Interviewer: The starting design is a nanobody against a bacterial DUF1508 domain-containing protein, with residues numbered sequentially along each chain.

The target sequence, possibly a single domain, is: MAKFVISRSTNAQYYFTFHGDNGERMLLSEMYVTKQSAINGAGAAKAASPYDKNYSRLTASNNQPYFLLKAENGQVLGVSETYSSTYARDTAIDTMKRTAPSASIVDNT

The starting binder is: QVQLQESGGGLVQAGGSLRLSCAAAGRTSSIYAIGWFRQAPGKEREFVGTMNFIYDSTYYADSVKGRFIISRDNAKNTVYLQMNSLKPEDTAVYYCAAEDLRNLTYGTYDYWGQGTQVTVSS

Here is the predicted structure of the unmutated complex.
């Protein structure tokens, strides 16, 4: 099942990742000082996830595509891995738009 | 395929300042964060601070918070550690390390520098 997972880092901060149906990590948040902030961030990412306008399609140097998911105010909610092609990046965005809006938020701390 | 090189270490009196540099070379396009670590003789390596390039955020260990500042020069592919109000207990070999987007997790440092010695005399 697709899910947002709340985790604690080795430095005692919190973050979330989004996991697709196959368990693949697709999105990584910033670190938060509190667990509640990470939960709120995951909720914001879930709410933003259905809308194509919230995805920024980017290319790192060496032509490595990736994407950001953003809130309406421009705040970055999550970053993807880099992909081998724009097709793979865009396919991952479509997967997020389909699966993330209904995904649960799971506390793995 | 990513090489990190620290520089700027040396001897400094307590209360003084020192700036370390971490220069990155190679295939750096997927590096999203640079962390600083230190290891004193006979002790475990300890986290000092990190800068995340995606979120433009920094985080510091409590022992250095307010005294150390991480900054970046994108044009030179270089990250700095400004160390102020130095104490004898800051004496250590300082390392920079890089995190790669491929794993989408924190705390997995894929590339490490060779280290630079910082010695703080009382």
């Amino acid at each position: 099942m697709a899910k947002f997972v709340i985790s604690r880092s080795t430095n005692a901060q919190y973050y979330f990742t989004f996991h697709g149906d196959n368990g693949e990590r697709m999105l990584l948040s910033e670190m938060y000082v509190t667990k509640q902030s990470a939960i709120n961030g995951a909720g914001a990412a879930k709410a933003a996830s259905p809308y194509d306008k919230n995805y920024s399609r980017l290319t790192a140097s060496n032509n490595q595509p990736y994407f950001l998911l953003k809130a309406e105010n421009g705040q970055v909610l999550g970053v993807s891995e880099t992909y081998s092609s724009t097709y793979a990046r865009d396919t991952a965005i479509d997967t997020m738009k389909r699966t993330a809006p209904s995904a649960s938020i799971v506390d793995n701390t | 395929q990513v090489q990190l090189q620290e520089s700027g270490g040396g001897l400094v009196q307590a209360g003084g300042s020192l700036r370390l540099s971490c220069a990155a070379a190679g295939r750096t396009s997927s590096i999203y964060a640079i962390g600083w670590f230190r290891q004193a003789p006979g002790k475990e390596r300890e986290f000092v601070g990190t800068m995340n390039f995606i979120y433009d955020s920094t985080y510091y260990a409590d022992s250095v918070k307010g005294r150390f500042i991480i900054s970046r020069d994108n044009a030179k592919n270089t990250v700095y550690l400004q160390m102020n109000s130095l104490k004898p207990e800051d004496t250590a070999v300082y390392y920079c390390a890089a995190e790669d987007l491929r794993n989408l997790t924190y705390g997995t440092y894929d590339y490490w520098g060779q280290g630079t010695q910082v010695t703080v005399s009382s």

How does it sit?

Designer: The structures are computed, and every verdict on binding is a prediction from them rather than a measurement. In the binder's CDR3 loop, Leu104 and Tyr106 cover the target around Leu28, while Leu101 meets target Val79. From CDR2, Ile54 also meets Val79, Tyr55 hydrogen-bonds to the target backbone, and Tyr59 joins framework Phe47 against target Asn11. CDR1 rests Ser29 on target Ser61 and Tyr32 on target Leu28. Each trial alters the binder and is judged against the incumbent, the best design so far.

Interviewer: Leu101 to Tyr: gain, loss or wash?

Designer: A predicted loss. The side chain leaves target Val79 for Glu81 and Thr82, and binder Thr105 loses its hydrogen bonds to target Tyr15 and Arg25. The rigid ring may fit poorly where leucine sits, unsettling the loop.

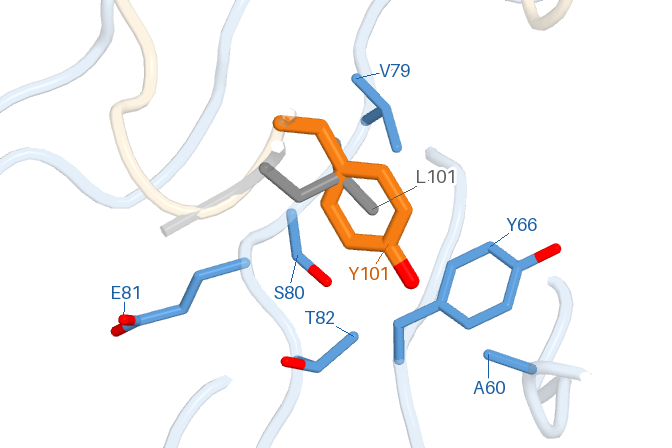
Leu101 to Tyr, with the old side chain gray, the new one orange, and target residues including Val79, Glu81 and Thr82 blue. Here and below, any dashes link polar atoms that lie close in one sampled model; the discussion ignores those that don't recur across predictions.

Interviewer: Ile54 to His with Tyr59 to Ser: a help, a hindrance or neither?

Designer: A large predicted hindrance, leaving no reliable binding pose. Histidine is more polar than the isoleucine against target Val79, and serine is probably too short to copy tyrosine's contacts with target Asn11 and Gln13. Either could be responsible.

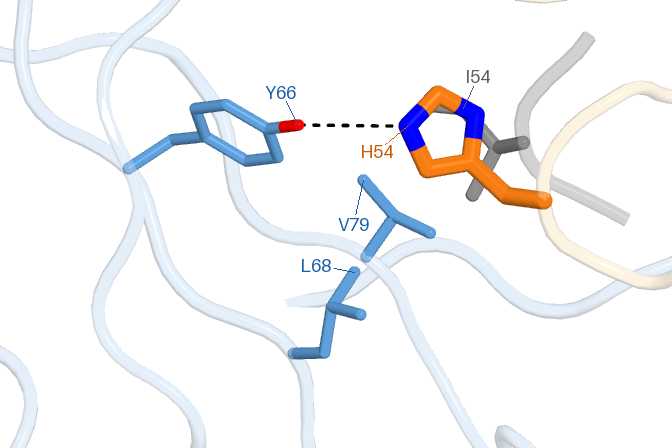
Ile54 to His, beside target Tyr66, Leu68 and Val79.

Interviewer: Does Asn103 to Asp with Leu104 to Val give the target a stronger partner?

Designer: No, a far weaker one is predicted, with its placement uncertain. Asn103 only grazes target Arg25, whereas Leu104 lies against Arg25, Met26, Leu28, Ser80 and Glu81. Shortening the leucine is the likelier cause, though the added charge may contribute.

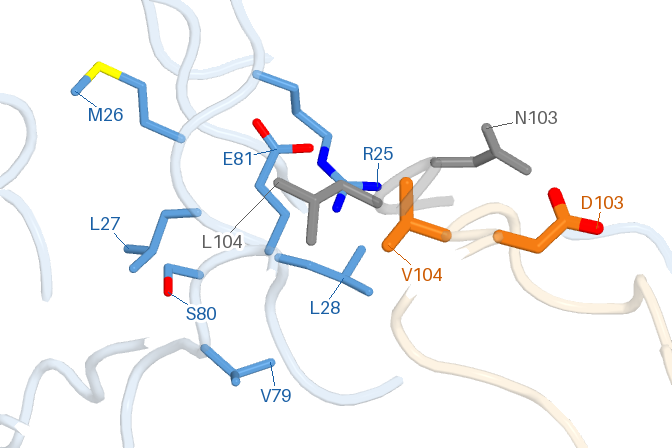
Leu104 to Val and Asn103 to Asp, with target Arg25, Met26 and Leu28.

Interviewer: Is Ser30 to Thr with Tyr106 to Val a gain, a loss or a wash?

Designer: A large computed loss, with no dependable pose. Binder Ser30 merely brushes target Gln64, but Tyr106 spans target Tyr15 and Leu28 through Met31, hydrogen-bonding to the backbone of target Ser29. Valine lacks both that reach and the hydroxyl, making it the main suspect.

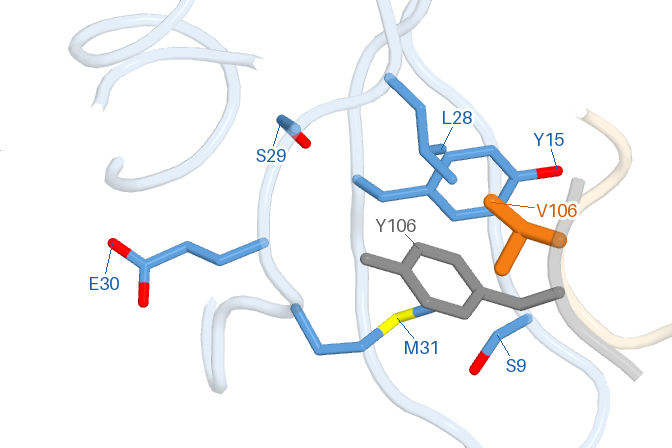
Tyr106 to Val, among target Tyr15, Leu28, Ser29 and Met31.

Interviewer: Your verdict on Tyr55 to Leu with Tyr59 to Gln: help, hindrance or neither?

Designer: A severe predicted hindrance, and the binder cannot be placed reliably. Tyr55 hydrogen-bonds to the target backbone at Leu28 and Val79, and Tyr59 does so at Asn11. Leucine's side chain cannot make such bonds, and glutamine lacks the ring's broad surface.

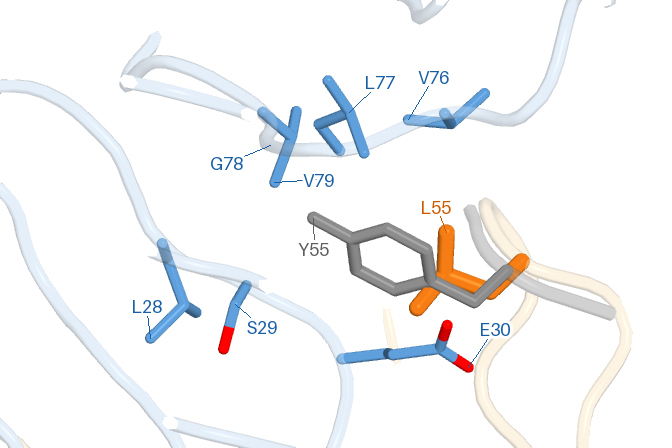
Tyr55 to Leu, laid onto the earlier design's pose near target Leu28 and Val79.

Interviewer: Would Ser29 to Thr with Tyr55 to Asp make a stronger partner than the incumbent?

Designer: No, a much weaker one is expected, again without a trustworthy pose. Threonine adds a methyl beside target Ser61. Aspartate is probably the harsher replacement, putting a short, charged group where a ring lies along target Ser29, Glu30 and Val76.

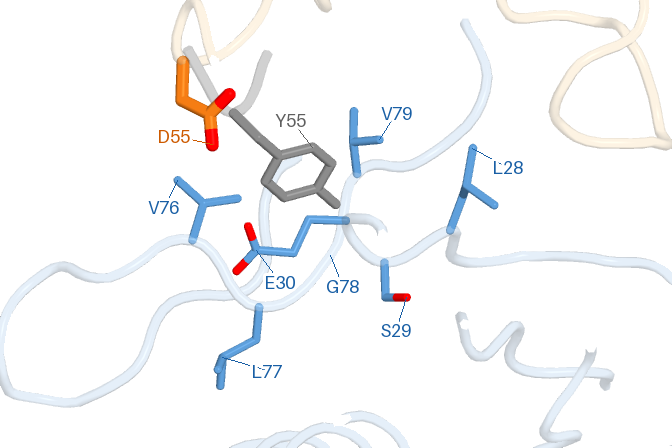
Tyr55 to Asp, laid onto the earlier design's pose near target Glu30 and Val76.

Interviewer: A quick check on Leu101 to Met: gain, loss or wash?

Designer: A predicted wash, so the starting design stays. Methionine trades target Val79 for Tyr66 and Thr82, suggesting that a flexible hydrophobic chain can find comparable packing nearby.

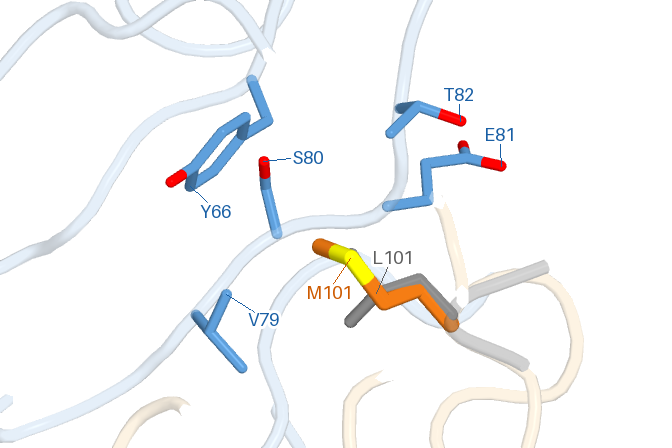
Leu101 to Met, beside target Tyr66, Val79 and Thr82.

Interviewer: Does Ile54 to Thr with Leu104 to Thr help, hinder or do neither?

Designer: It hinders greatly in the prediction, and no convincing pose emerges. Both side chains become smaller and more polar, which plausibly leaves target Val79 and the patch around Met26 and Leu28 poorly covered.

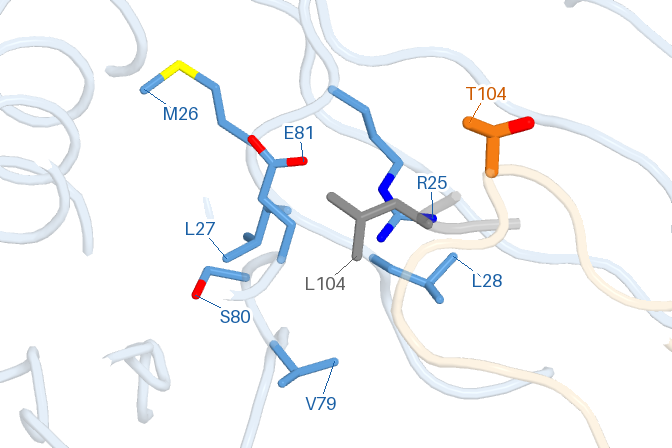
Leu104 to Thr, with target Arg25, Met26 and Leu28.

Interviewer: Does Ser29 to Gly with Thr105 to Asn yield a stronger partner?

Designer: Yes, a stronger one is predicted, and it becomes the incumbent. Gly29 only skims target Ala60 through Asn62, giving up serine's packing on Ser61. Asn105 drops threonine's hydrogen bond to target Tyr15, but keeps one to Arg25 and now lies against it. Binder Leu101 also gains target Tyr66 and Thr82. The loops may settle better, though neither replacement can take sole credit.

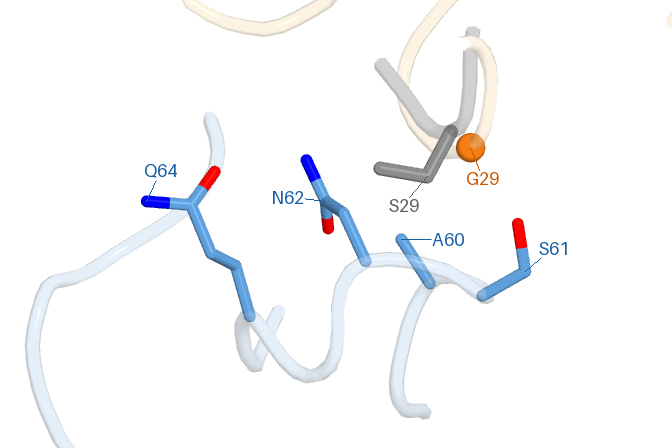
Binder Ser29 to Gly, near target Ala60, Ser61 and Asn62.

Interviewer: Leu101 to Gln with Tyr106 to Phe: gain, loss or wash?

Designer: A large predicted loss, with the pose unresolved. Glutamine brings a polar amide to leucine's site on target Tyr66, Val79 and Thr82. Phenylalanine keeps the ring but lacks the hydroxyl for bonding to the backbone of target Ser29. Both could matter.

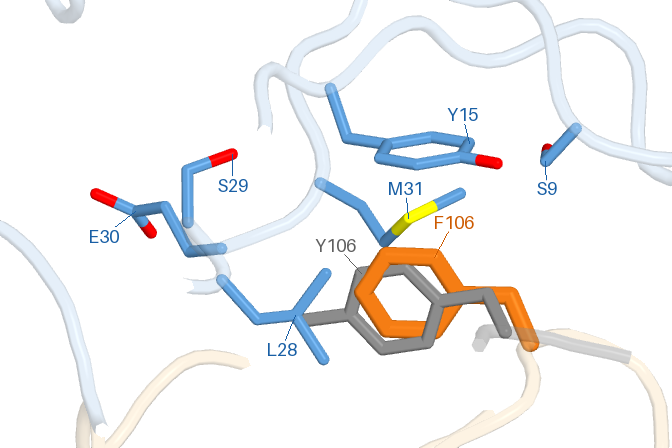
Tyr106 to Phe, among target Tyr15, Ser29 and Met31.

Interviewer: Is Tyr32 to Ile with Arg102 to Asn a help, a hindrance or neither?

Designer: A major computed hindrance. Asn102 hydrogen-bonds to target Thr82, which arginine hardly reaches, and the CDR3 backbone gains bonds to target Arg25. However, Ile32 nearly loses target Leu28, binder Tyr59 loses its bond to target Asn11, and Leu101 leaves target Tyr66 and Thr82. The new bonds apparently cannot repay those losses.

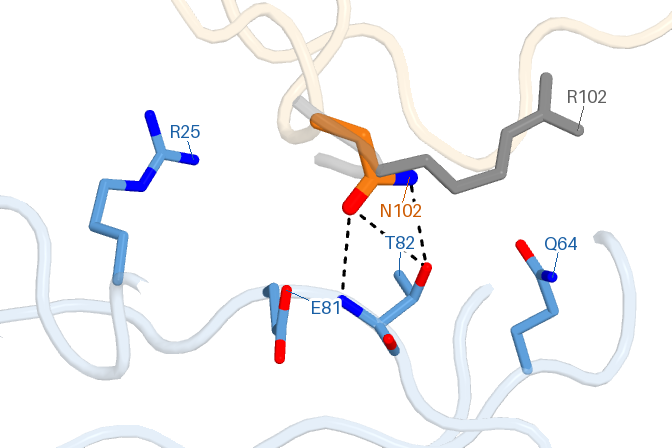
Arg102 to Asn, beside target Arg25, Glu81 and Thr82.

Interviewer: Does the target get a stronger partner from Arg27 to Lys with Tyr55 to Asn?

Designer: No, a far weaker one by prediction, with no secure placement. Lysine preserves the charge at a CDR1 position that only brushes target Asn62. Asparagine seems the costlier change, being too short to bridge target Leu28 and Val79 as tyrosine does.

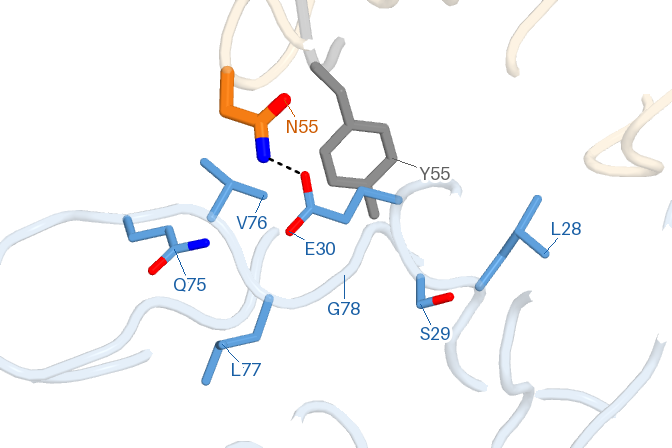
Tyr55 to Asn, with target Leu28, Glu30 and Val76.

Interviewer: Ser30 to Met with Tyr32 to Met: gain, loss or wash?

Designer: A computed wash, so neither is kept. Met30 gives up serine's hydrogen bond to target Asn62, while Met32 maintains contact with target Leu28. That contact appears not to require a ring.

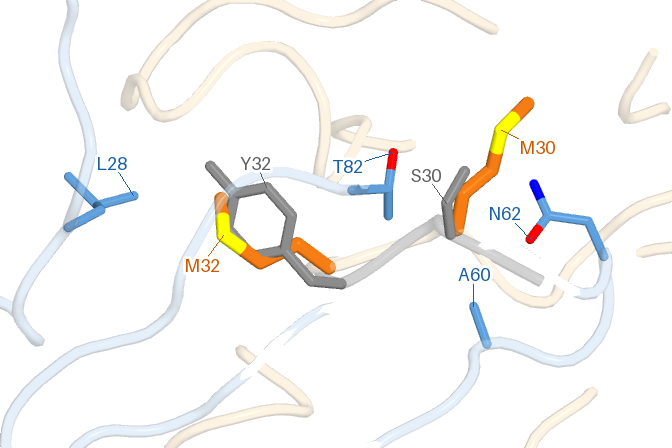
Ser30 to Met and Tyr32 to Met, near target Leu28 and Asn62.

Interviewer: Tyr106 to Lys alone: help, hindrance or neither?

Designer: A predicted hindrance. Lysine holds none of tyrosine's contacts with target Tyr15, Leu28, Ser29 and Met31. Binder Tyr32 also leaves target Leu28, and Ile54 and Leu101 leave target Val79, although CDR1 gains hydrogen bonds to target Ser61 and Asn62. Tyr106 may therefore help seat the other loops.

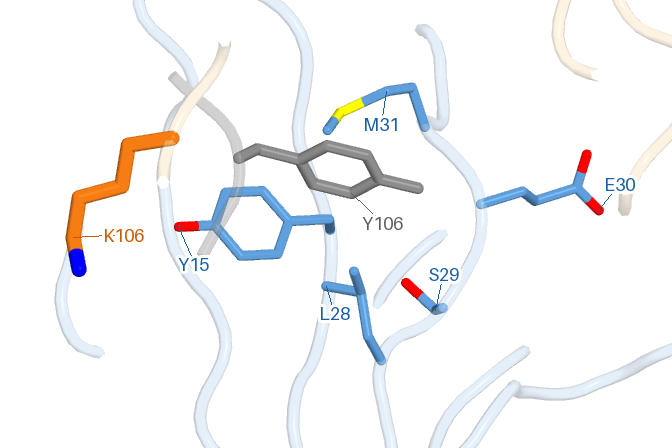
Tyr106 to Lys, with target Tyr15, Leu28 and Met31.

Interviewer: Does Tyr32 to Arg with Gly107 to Asp make a stronger partner?

Designer: Yes, a stronger one is expected, and both replacements enter the incumbent. Arg32 still leans on target Leu28, presumably through its hydrocarbon stem. Where glycine makes no lasting contact, Asp107 sits against target Thr10 and hydrogen-bonds to its backbone and side chain. That new CDR3 foothold is a plausible reason, but the pair's effects are not separated.

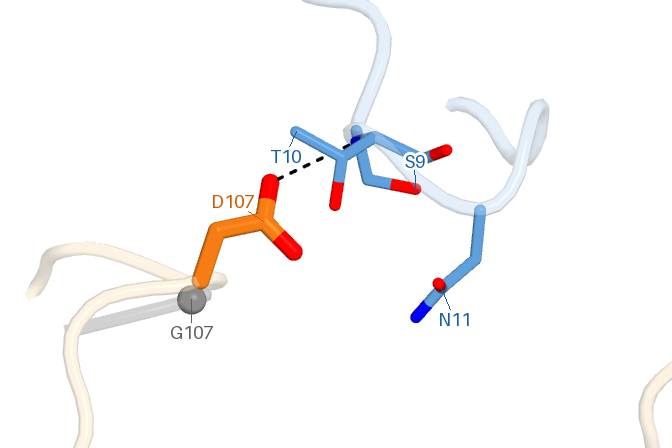
Gly107 to Asp, beside target Ser9, Thr10 and Asn11.

Interviewer: Ile54 to Tyr with Asp107 to Thr: gain, loss or wash?

Designer: A large predicted loss. Tyr54 keeps target Val79 and adds Tyr66, while Thr107 touches target Thr10 without aspartate's hydrogen bonds. Binder Tyr106 gains contacts, including a backbone bond to Thr10, but Tyr59 and Asn105 lose their bonds to target Asn11 and Arg25. The bulkier ring, the missing carboxylate or both may shift the fit.

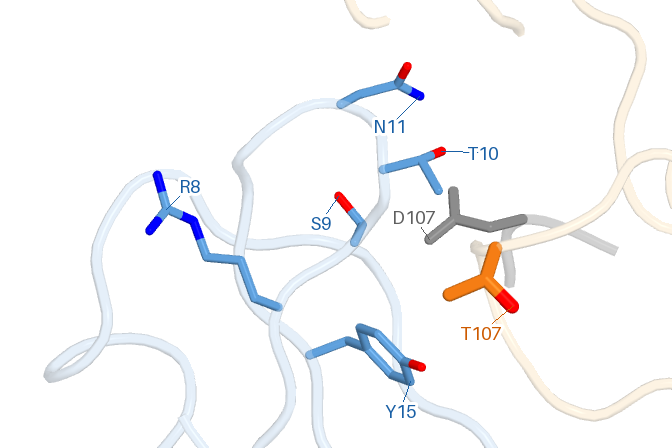
Asp107 to Thr, near target Ser9, Thr10 and Asn11.

Interviewer: What is your verdict on Glu99 to Gln: help, hindrance or neither?

Designer: A predicted help, and it is carried forward. It removes a negative charge in CDR3, but neither side chain contacts the target consistently, and binder Asn105 loses its hydrogen bond to target Arg25. The contacts do not explain this improvement.

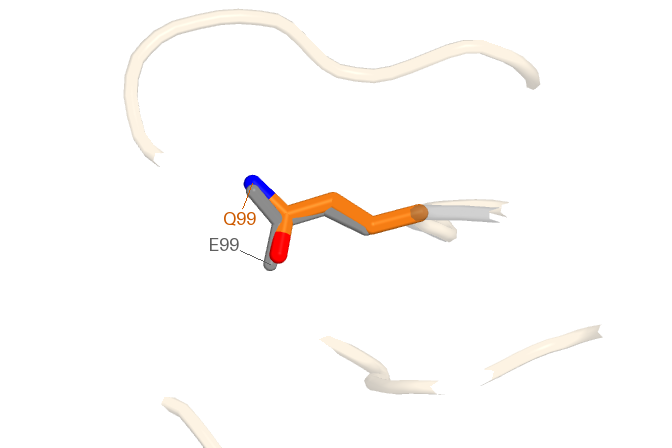
Glu99 to Gln, with no target residue close enough to draw.

Interviewer: Would Tyr55 to Phe with Leu101 to Phe give a stronger partner than the incumbent?

Designer: No, a much weaker one is predicted. Both rings retain the earlier packing partners, but Phe55 cannot hydrogen-bond to the backbone of target Leu28 and Val79. Binder Arg27 and Ser30 also lose bonds to target Asn62, as does Asp107 to the side chain of target Thr10. The missing hydroxyl may matter, though so may the bulk at 101.

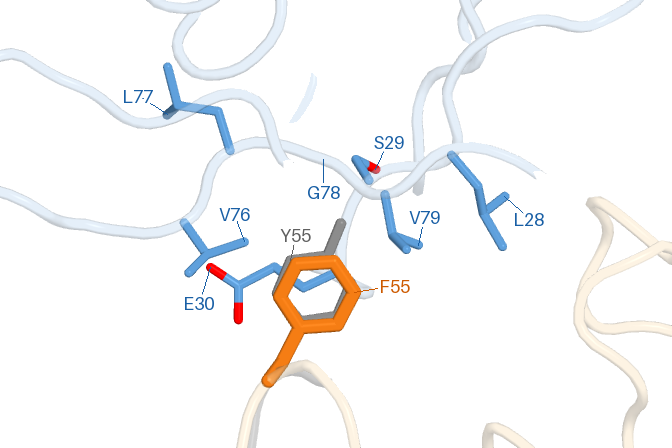
Tyr55 to Phe, among target Leu28, Val76, Gly78 and Val79.

Interviewer: Which design is best overall?

Designer: The one carrying Ser29 to Gly, Tyr32 to Arg, Glu99 to Gln, Thr105 to Asn and Gly107 to Asp, which is predicted to bind far better than the start.

Its sequence is: QVQLQESGGGLVQAGGSLRLSCAAAGRTGSIRAIGWFRQAPGKEREFVGTMNFIYDSTYYADSVKGRFIISRDNAKNTVYLQMNSLKPEDTAVYYCAAQDLRNLNYDTYDYWGQGTQVTVSS

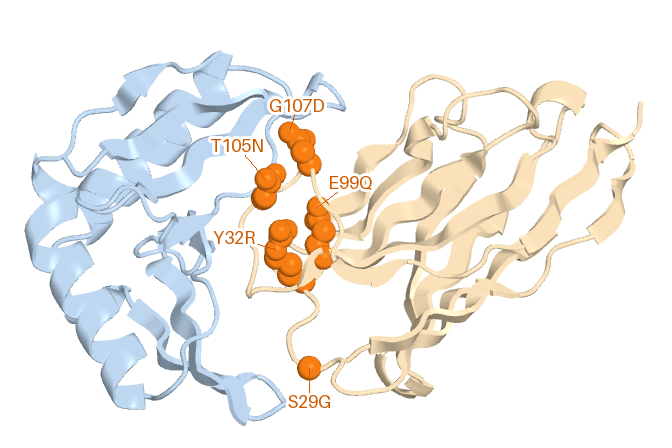
The whole final complex, with the target pale blue, the binder pale orange, and side chains that differ from the start as orange spheres.

Interviewer: What does this target want from a binder?

Designer: The predictions favor tyrosines at binder positions 55, 59 and 106, each combining packing with hydrogen bonding to the target backbone. They favor aliphatic side chains around target Leu28 and Val79: Ile54, Leu104, and leucine or methionine at 101. At the edges, they favor Gly29 together with Asn105, and Arg32 together with an Asp107 that reaches target Thr10. Neutral glutamine beats glutamate at 99.

They argue against shrinking those tyrosines or removing their hydroxyls, shortening Leu104, and putting rings or polar groups at 54 or 101. Only positions 99, 101 and 106 are changed alone, so the other preferences are inferred from pairs.